# Side-chain swaps in a minibinder against a cyclic nucleotide-binding protein

The starting design is a 65-residue minibinder that lays two helices against a bacterial cyclic nucleotide-binding domain-containing protein.

Target sequence: MVVEKIFDDFLTVREGLTEKEREFILHKLIDISVRKGELIIKEGDVGNSMYFIIDGKVKIFKKHLGKELELAVLEDGDFFGEMALLDEFPRSASVVALTDCRLHELSKGDFKELIEEYPHLGVKIVSSIANELSKRIRLANRRIEDLFFLTEGLIENEKFREFCNLMFK

Starting design: MDDDNHRFIVRVYSDLVLELSDGHEDYLERSKRSDSDPDEIDRMESIFKELMQDMSDQINRYLQR

Predicted complex (target, then binder):
Amino acid sequence: MVVEKIFDDFLTVREGLTEKEREFILHKLIDISVRKGELIIKEGDVGNSMYFIIDGKVKIFKKHLGKELELAVLEDGDFFGEMALLDEFPRSASVVALTDCRLHELSKGDFKELIEEYPHLGVKIVSSIANELSKRIRLANRRIEDLFFLTEGLIENEKFREFCNLMFK
Amino acid sequence: MDDDNHRFIVRVYSDLVLELSDGHEDYLERSKRSDSDPDEIDRMESIFKELMQDMSDQINRYLQR
């Protein structure tokens, strides 16, 4: 029921699933429980699965120069790790549980099998992933614009330049 | 959604303020050790205070957009 609701919300917003398609994908999904604070994906690892969040919250982040950069917080009905199904690159970011979480895992192998046996379901899943990635790109672009605004204002500030000159003489 | 972006930008900006504050403290400590010109120290204090105010004004304008 909760699994069906999550798939209905996720895939029905983009494209509906037939009952047969739902039964097939639910059979492939692996139910996983993780505890708060558990690292689910480590940046740089070779990954072969994506995950659907049934219940809970996760944080997507990178480490840069010893500091943590939060990219997103995801919750019920969201998914992550999907890029590993689409390309051959290592995990681009880490994912940690912010709460106890219940996840459903879809492996790359099962995803490939799903596309081969149910191409229409495969197209629906890929279309939903693409739409979500488009939204994430728009958010990232907005953040770049906001950082550019703040950085440009500081670089052009004469007091900042003088402060730096005095500090590094 | 907007709150999340604002929180991200404010965090980055706050980290920058902390880095500038650390640099200011390092400058003052080095100035004590090197017997620096008191007029230069006074100028640095004035510039730092004005810079912090300008940066506060900048982030406030961003949050009003």
């Amino acid at each position: 029921m909760v699994v069906e609701k999550i798939f209905d919300d996720f895939l029905t917003v983009r494209e509906g699933l037939t009952e047969k398609e739902r039964e097939f994908i639910l059979h492939k999904l692996i139910d996983i429980s993780v505890r708060k604070g558990e690292l689910i994906i480590k940046e740089g690892d070779v990954g072969n699965s994506m995950y659907f969040i049934i219940d809970g919250k996760v944080k997507i982040f990178k480490k840069h120069l010893g500091k943590e950069l939060e990219l997103a917080v995801l919750e019920d009905g969201d998914f992550f790790g999907e890029m590993a199904l689409l390309d051959e690159f290592p995990r681009s970011a880490s994912v940690v549980a912010l709460t106890d979480c219940r996840l459903h895992e879809l492996s790359k192998g099962d995803f490939k099998e799903l596309i081969e046996e149910y191409p229409h379901l495969g197209v629906k899943i890929v279309s939903s992933i693409a739409n979500e990635l488009s939204k994430r790109i728009r958010l990232a672009n907005r953040r770049i614009e906001d950082l550019f605004f703040l950085t440009e204002g500081l670089i052009e500030n004469e007091k900042f330049r003088e402060f730096c000159n005095l500090m590094f003489k | 959604m907007d709150d999340d972006n604002h929180r991200f930008i404010v965090r980055v900006y706050s980290d920058l303020v902390l880095e500038l504050s650390d640099g200011h403290e390092d400058y003052l400590e080095r100035s004590k050790r090197s017997d620096s010109d008191p007029d230069e120290i006074d100028r640095m204090e004035s510039i730092f205070k004005e810079l912090m105010q300008d940066m506060s004004d900048q982030i406030n304008r961003y949050l009003q957009r």

Both helices follow a largely helical stretch of the target, from Arg142 to Lys169, where leucines and phenylalanines lie among charged residues. The first helix also reaches a target strand around Lys67 and Leu69. Every structure here, and every gain, loss or tie, is computed rather than measured. Each mutant is made from and compared with the best design so far, called the reference.

## Aspartate 2 to serine

The swap evaluated is aspartate 2 to serine, and the mutant is predicted to bind about as tightly as the reference. Asp2, in the binder's opening loop, forms a salt bridge with target Arg142, whereas serine finds no lasting partner. Binder Leu16 and Tyr27 also lose contacts. The bridge appears dispensable, and the swap is not kept.

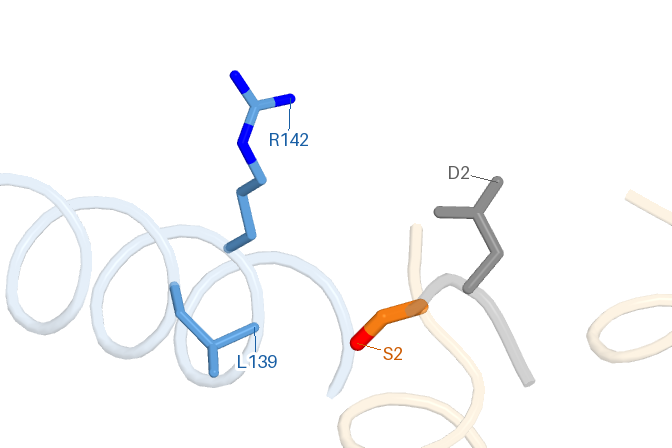
Aspartate 2 to serine near target Leu139 and Arg142, with the old side chain gray, the new one orange and target residues blue. Each close-up shows one of several predicted models, with close polar atoms joined by dashes; the description keeps to bonds found in a majority of the models.

## Leucine 20 to arginine, leucine 51 to valine

Relative to the reference, leucine 20 to arginine with leucine 51 to valine is predicted to disfavor complex formation. These leucines, one on each binder helix, rest against target Phe160 and Phe163. The mutant cannot be placed reliably. A charge beside those rings or a shorter side chain could each spoil the fit, and both swaps are dropped.

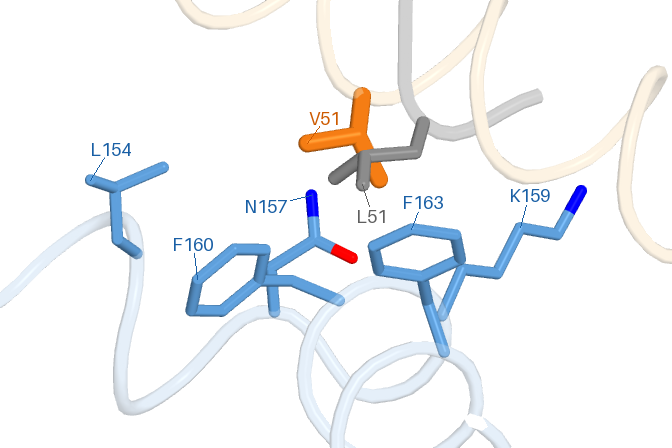
Leucine 51 to valine, with target Leu154, Lys159, Phe160 and Phe163.

## Asparagine 5 to glutamate, isoleucine 47 to arginine

With asparagine 5 to glutamate and isoleucine 47 to arginine, predicted binding trails that of the reference. On the first helix, Asn5 hydrogen-bonds to target Asp146; on the second, Ile47 lies against target Lys159, Glu162 and Phe163. The mutant's position is uncertain. Glutamate may repel Asp146, or arginine may suit the nonpolar contact poorly. Neither is kept.

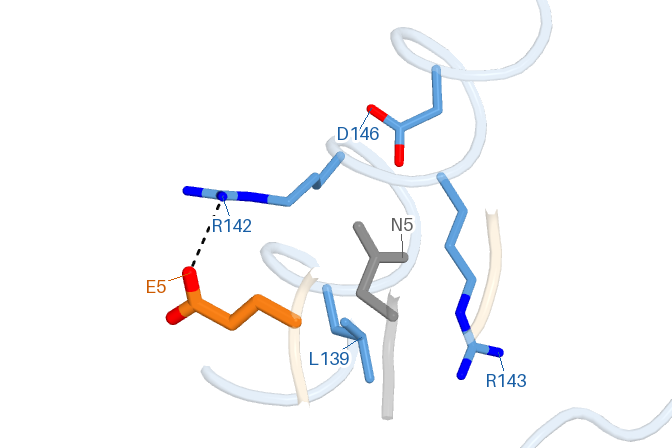
Asparagine 5 to glutamate, with target Leu139, Arg142, Arg143 and Asp146.

## Tyrosine 62 to proline

Here the swap is tyrosine 62 to proline, and the result is modelled as a looser binder than the reference. Tyr62, late in the second helix, leans on target Asp146 and hydrogen-bonds to it. No dependable arrangement emerges for the mutant. Proline lacks a backbone amide hydrogen and may distort the helix. The reference stands.

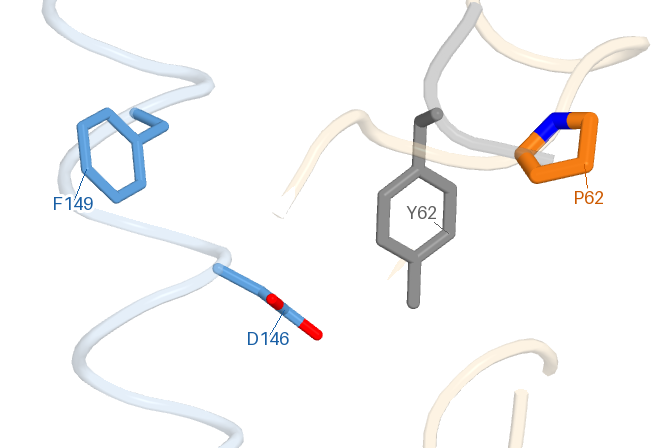
Tyrosine 62 to proline, with target Asp146 and Phe149.

## Glycine 23 to glutamate

Compared with the reference, glycine 23 to glutamate is predicted to favor the complex. Gly23, on the first helix, only grazes target Met167, while glutamate is long enough to lie against it. That contact, and perhaps glutamate's greater preference for helices, may outweigh contacts lost by binder Leu16 and Tyr27. This mutant becomes the reference.

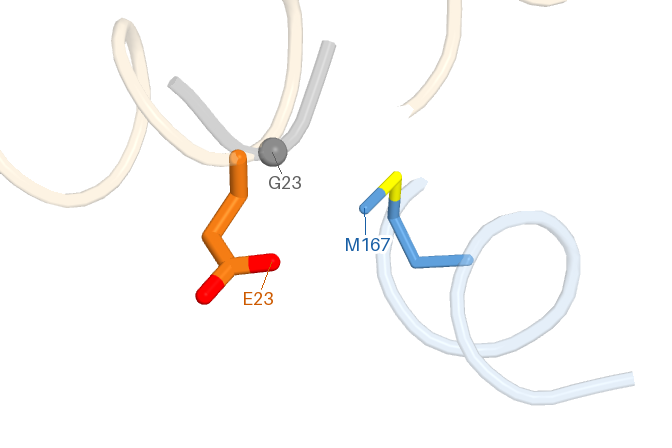
Glycine 23 to glutamate, with target Met167.

## Isoleucine 9 to histidine

Computed binding by the isoleucine 9 to histidine mutant falls far behind that of the reference. Ile9, on the first helix, sits against target Asp146 and Leu147. The mutant has no trustworthy placement, but a polar ring is plausibly a poor substitute for a branched hydrocarbon beside Leu147. Isoleucine stays.

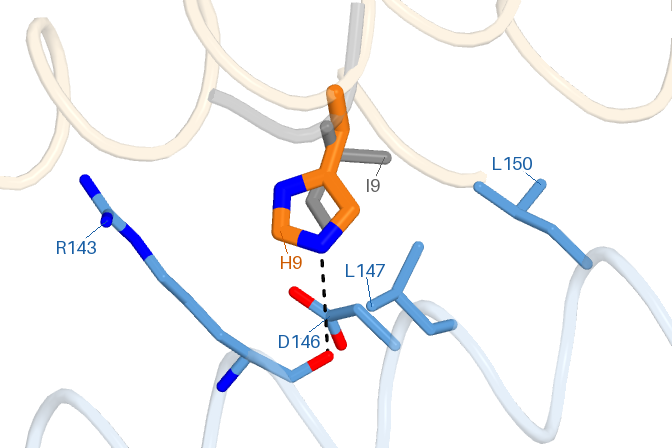
Isoleucine 9 to histidine, with target Arg143, Asp146, Leu147 and Leu150.

## Arginine 11 to lysine

Arginine 11 to lysine gives a binder expected to hold about as tightly as the reference. Arg11, on the first helix, pairs with Glu70 on the target strand. Lysine keeps the charge but loses the salt bridge, while binder Asn5 picks up target Leu139. The bridge may be worth little, or its loss may be offset. The reference is unchanged.

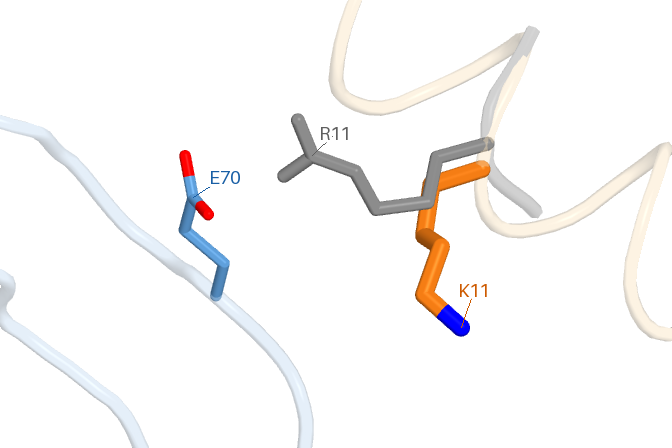
Arginine 11 to lysine, with target Glu70.

## Arginine 11 to glutamine, glutamine 58 to leucine

Against the reference, arginine 11 to glutamine with glutamine 58 to leucine is computed to favor complex formation. Binder Gln11 trades the salt bridge for a hydrogen bond to the backbone of target Glu70, and lies against Leu69 and Glu70.

On the second helix, Leu58 gives up glutamine's hydrogen bond to the backbone of target Leu150 but covers both Leu150 and Gly153, a surface suited to a nonpolar side chain. Binder Ile59 also gains target Leu150, and binder Tyr62 and Arg65 gain Phe149, although Glu23 leaves target Met167. Either swap could be responsible, and both carry forward.

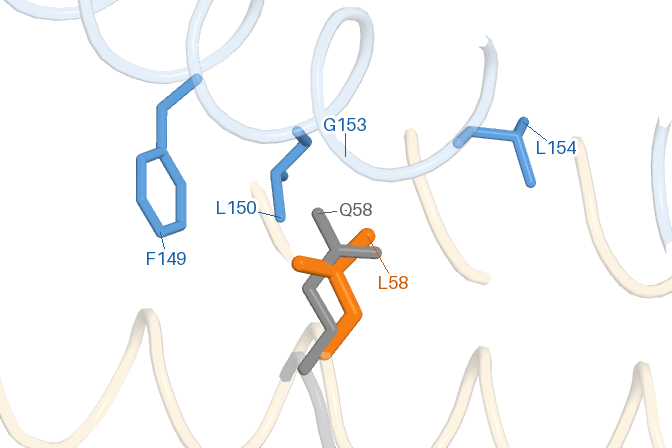
Glutamine 58 to leucine, with target Phe149, Leu150, Gly153 and Leu154.

## Arginine 61 to glutamine, arginine 65 to tyrosine

With arginine 61 to glutamine and arginine 65 to tyrosine, modelled binding falls short of the reference. Position 61, on the second helix, has no stable contact before or after. The binder's terminal Arg65 bridges to target Asp146 and rests on Phe149, and tyrosine does neither. Binder Ile59 and Tyr62 also lose packing. This points toward position 65 without isolating it, and both swaps are dropped.

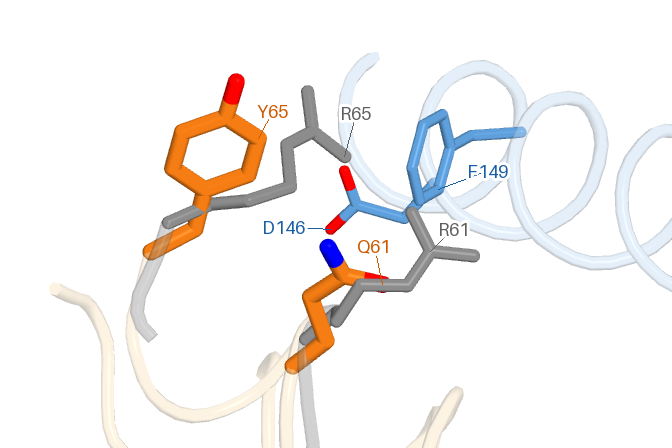
Arginine 65 to tyrosine and arginine 61 to glutamine, with target Asp146 and Phe149.

## Aspartate 15 to phenylalanine, arginine 43 to tyrosine

The swaps evaluated are aspartate 15 to phenylalanine and arginine 43 to tyrosine, and the mutant is predicted to bind more tightly than the reference. On the first helix, Asp15 hardly reaches target Lys67, whereas phenylalanine spreads over Lys67, Glu68 and Leu69. On the second, Tyr43 replaces a salt bridge to target Glu162 with a hydrogen bond and lies against Glu162 and Leu166. Either ring may help by burying more surface. Both enter the reference.

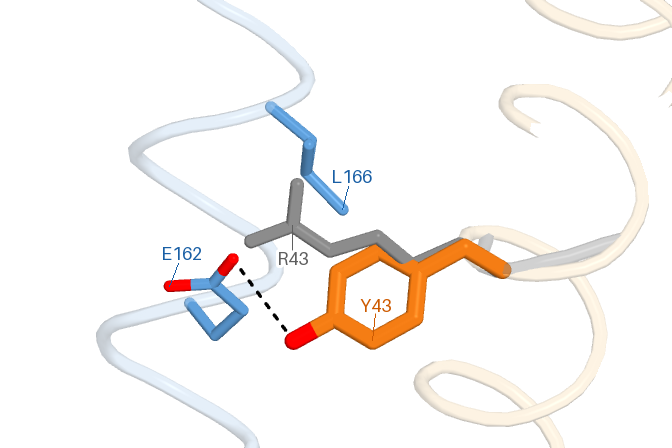
Arginine 43 to tyrosine, with target Glu162 and Leu166.

## Glutamate 19 to methionine

Relative to the reference, glutamate 19 to methionine is predicted to leave complex formation about the same. Glu19, on the first helix, forms a salt bridge with target Lys67, and methionine makes no persistent contact. Competition from water may limit that bridge's value. The swap is not kept.

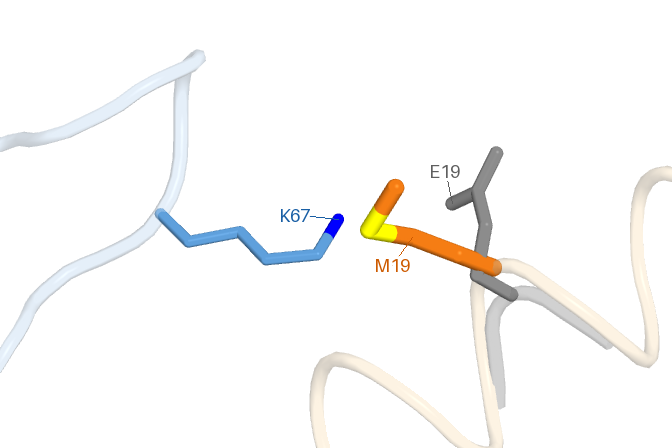
Glutamate 19 to methionine, with target Lys67.

## Aspartate 2 to serine, tyrosine 43 to histidine

With aspartate 2 to serine and tyrosine 43 to histidine, expected binding resembles that of the reference. Binder Ser2 again loses the bridge to target Arg142. His43 keeps the hydrogen bond to target Glu162 without tyrosine's packing, suggesting that a smaller hydrogen-bonding ring can suffice. The reference stands.

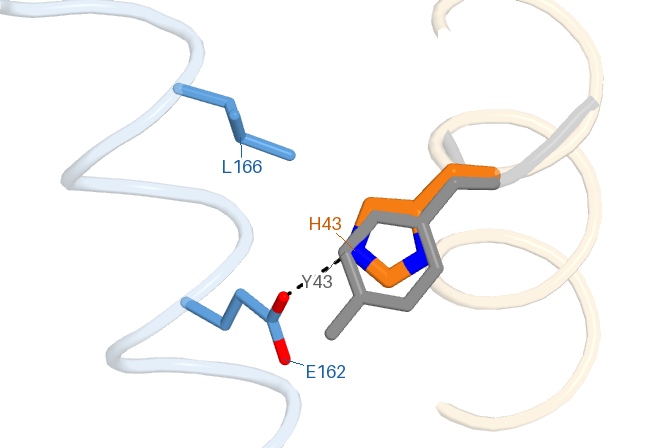
Tyrosine 43 to histidine, with target Glu162 and Leu166.

## Isoleucine 47 to proline, leucine 51 to methionine

Isoleucine 47 to proline with leucine 51 to methionine yields a binder predicted to be looser than the reference. Met51 retains leucine's target partners, Lys159, Phe160 and Phe163. Pro47 loses target Glu162 and Phe163 and only brushes Lys159, and binder Tyr43 lets go of target Glu162 and Leu166. Disruption of the second helix by proline is the likelier cause. Neither swap is kept.

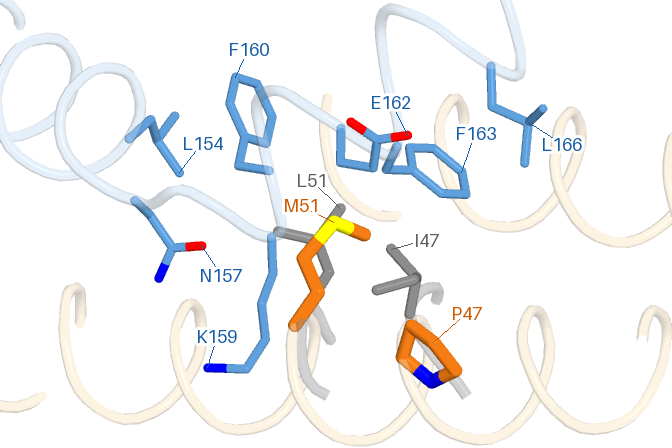
Leucine 51 to methionine and isoleucine 47 to proline, with target Lys159, Phe160, Glu162, Phe163 and Leu166.

## Aspartate 2 to glutamate

Compared with the reference, aspartate 2 to glutamate has little computed effect on complex formation. The longer acid preserves the salt bridge to target Arg142. Together with the serine result, this suggests a tolerant loop position. Aspartate stays.

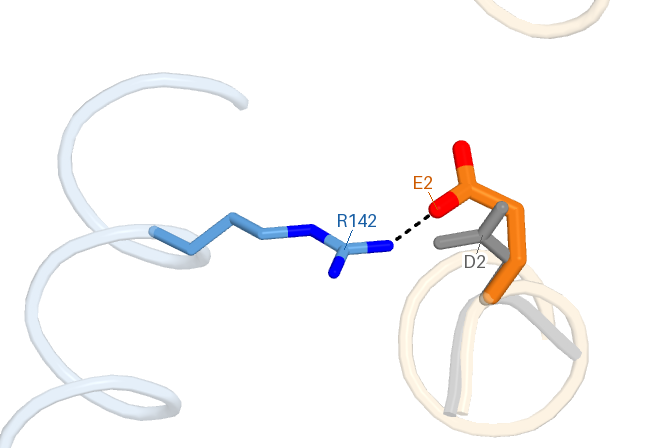
Aspartate 2 to glutamate, with target Arg142.

## Tyrosine 43 to lysine, aspartate 54 to threonine

With tyrosine 43 to lysine and aspartate 54 to threonine, predicted binding lags far behind the reference. Lys43 scarcely meets target Glu162 despite their opposite charges, and tyrosine's hydrogen bond and packing are gone. Further along the second helix, Thr54 touches target Asn157 without aspartate's hydrogen bond. Binder Leu20 and Ile47 also lose packing. The lost polar anchors may loosen this region, though the swaps' effects cannot be separated. Both are dropped.

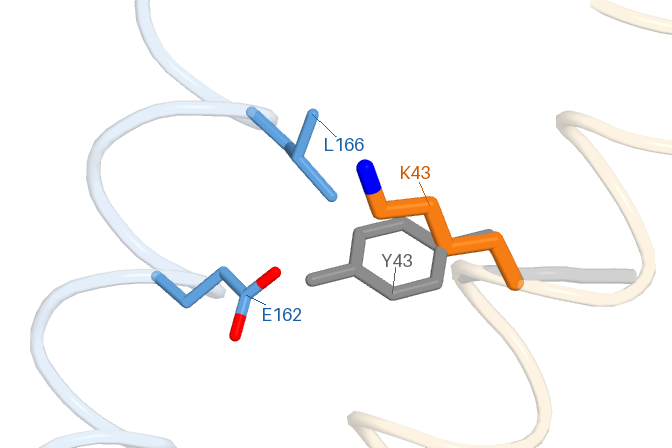
Tyrosine 43 to lysine, with target Glu162 and Leu166.

## Aspartate 35 to glycine, isoleucine 47 to valine

This mutant combines aspartate 35 to glycine with isoleucine 47 to valine, and is modelled to bind about as tightly as the reference. Binder position 35 lies in a loop, with no settled target contact either way. Val47 keeps isoleucine's partners and adds target Leu166, so a smaller branched side chain appears adequate. The reference is unchanged.

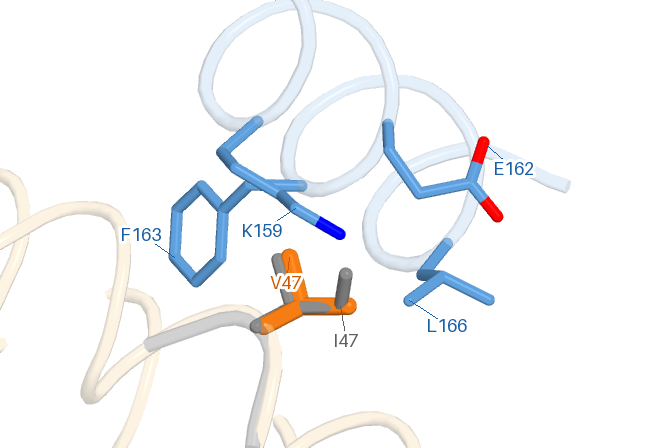
Isoleucine 47 to valine, with target Lys159, Glu162, Phe163 and Leu166.

## Aspartate 4 to serine, tyrosine 62 to threonine

Relative to the reference, aspartate 4 to serine with tyrosine 62 to threonine is predicted to favor the complex. Early in the first helix, Asp4 only skims target Arg143, while Ser4 hydrogen-bonds to it through both backbone and side chain. Thr62 stays against target Asp146 and Phe149, but loses Leu150 and the hydrogen bond to Asp146. Other first-helix contacts are gained and lost. The bonds to Arg143 are a plausible explanation, though neither swap is tested alone. Both are kept.

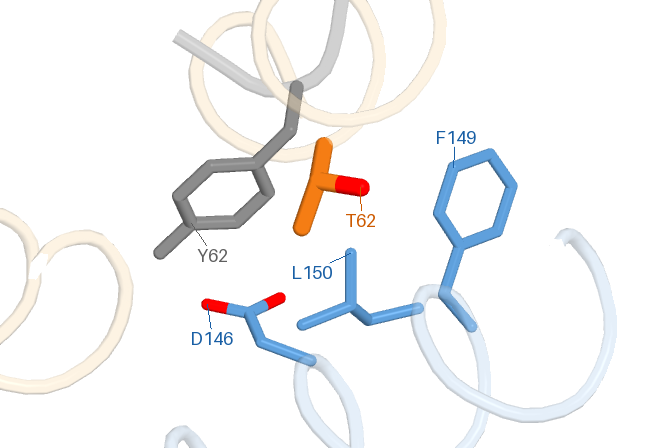
Tyrosine 62 to threonine, with target Asp146, Phe149 and Leu150.

## The final design

That mutant is the best overall and is predicted to bind far better than the starting design, with a confidently modelled interface. It carries Ser4, Gln11, Phe15, Glu23, Tyr43, Leu58 and Thr62.

Final sequence: MDDSNHRFIVQVYSFLVLELSDEHEDYLERSKRSDSDPDEIDYMESIFKELMQDMSDLINRTLQR

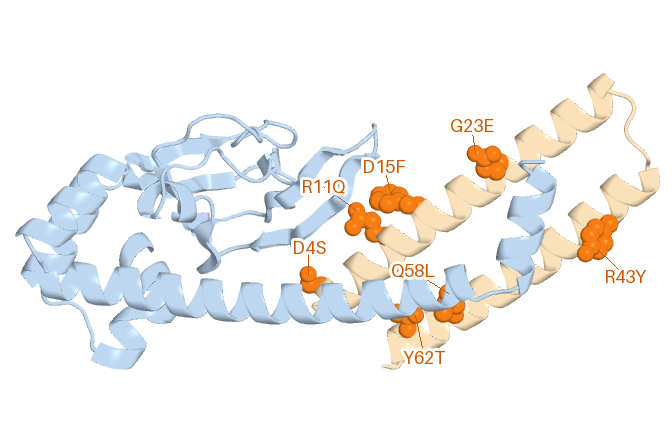
The final complex, with the target pale blue, the binder pale orange and side chains that differ from the start as orange spheres.

## What this target wants

The predictions favor a nonpolar face across both binder helices. Binder Phe8, Ile9 and Val12 cover target Leu147; binder Leu16, Met55 and Leu58 cover the region of target Leu150 and Leu154; and binder Leu20, Met44, Ile47, Phe48 and Leu51 gather around target Phe163. Valine also serves at 47.

Around that face, favored designs have a small hydrogen-bonding residue at binder position 4, a neutral amide at 11, an aromatic ring at 15, glutamate rather than glycine at 23 and a hydrogen-bonding ring at 43. They keep binder Asp54 for target Asn157, and binder Asn5 and Arg65 for target Asp146, while threonine suffices at 62. Most of these preferences are inferred from paired swaps. Salt bridges from binder positions 2, 11 and 19 appear optional.

The predictions argue most directly against histidine at 9 and proline at 62. Paired swaps also caution against proline at 47, arginine at 20 or 47, an acid at 5, and giving up the hydrogen bonds at 43 and 54 together.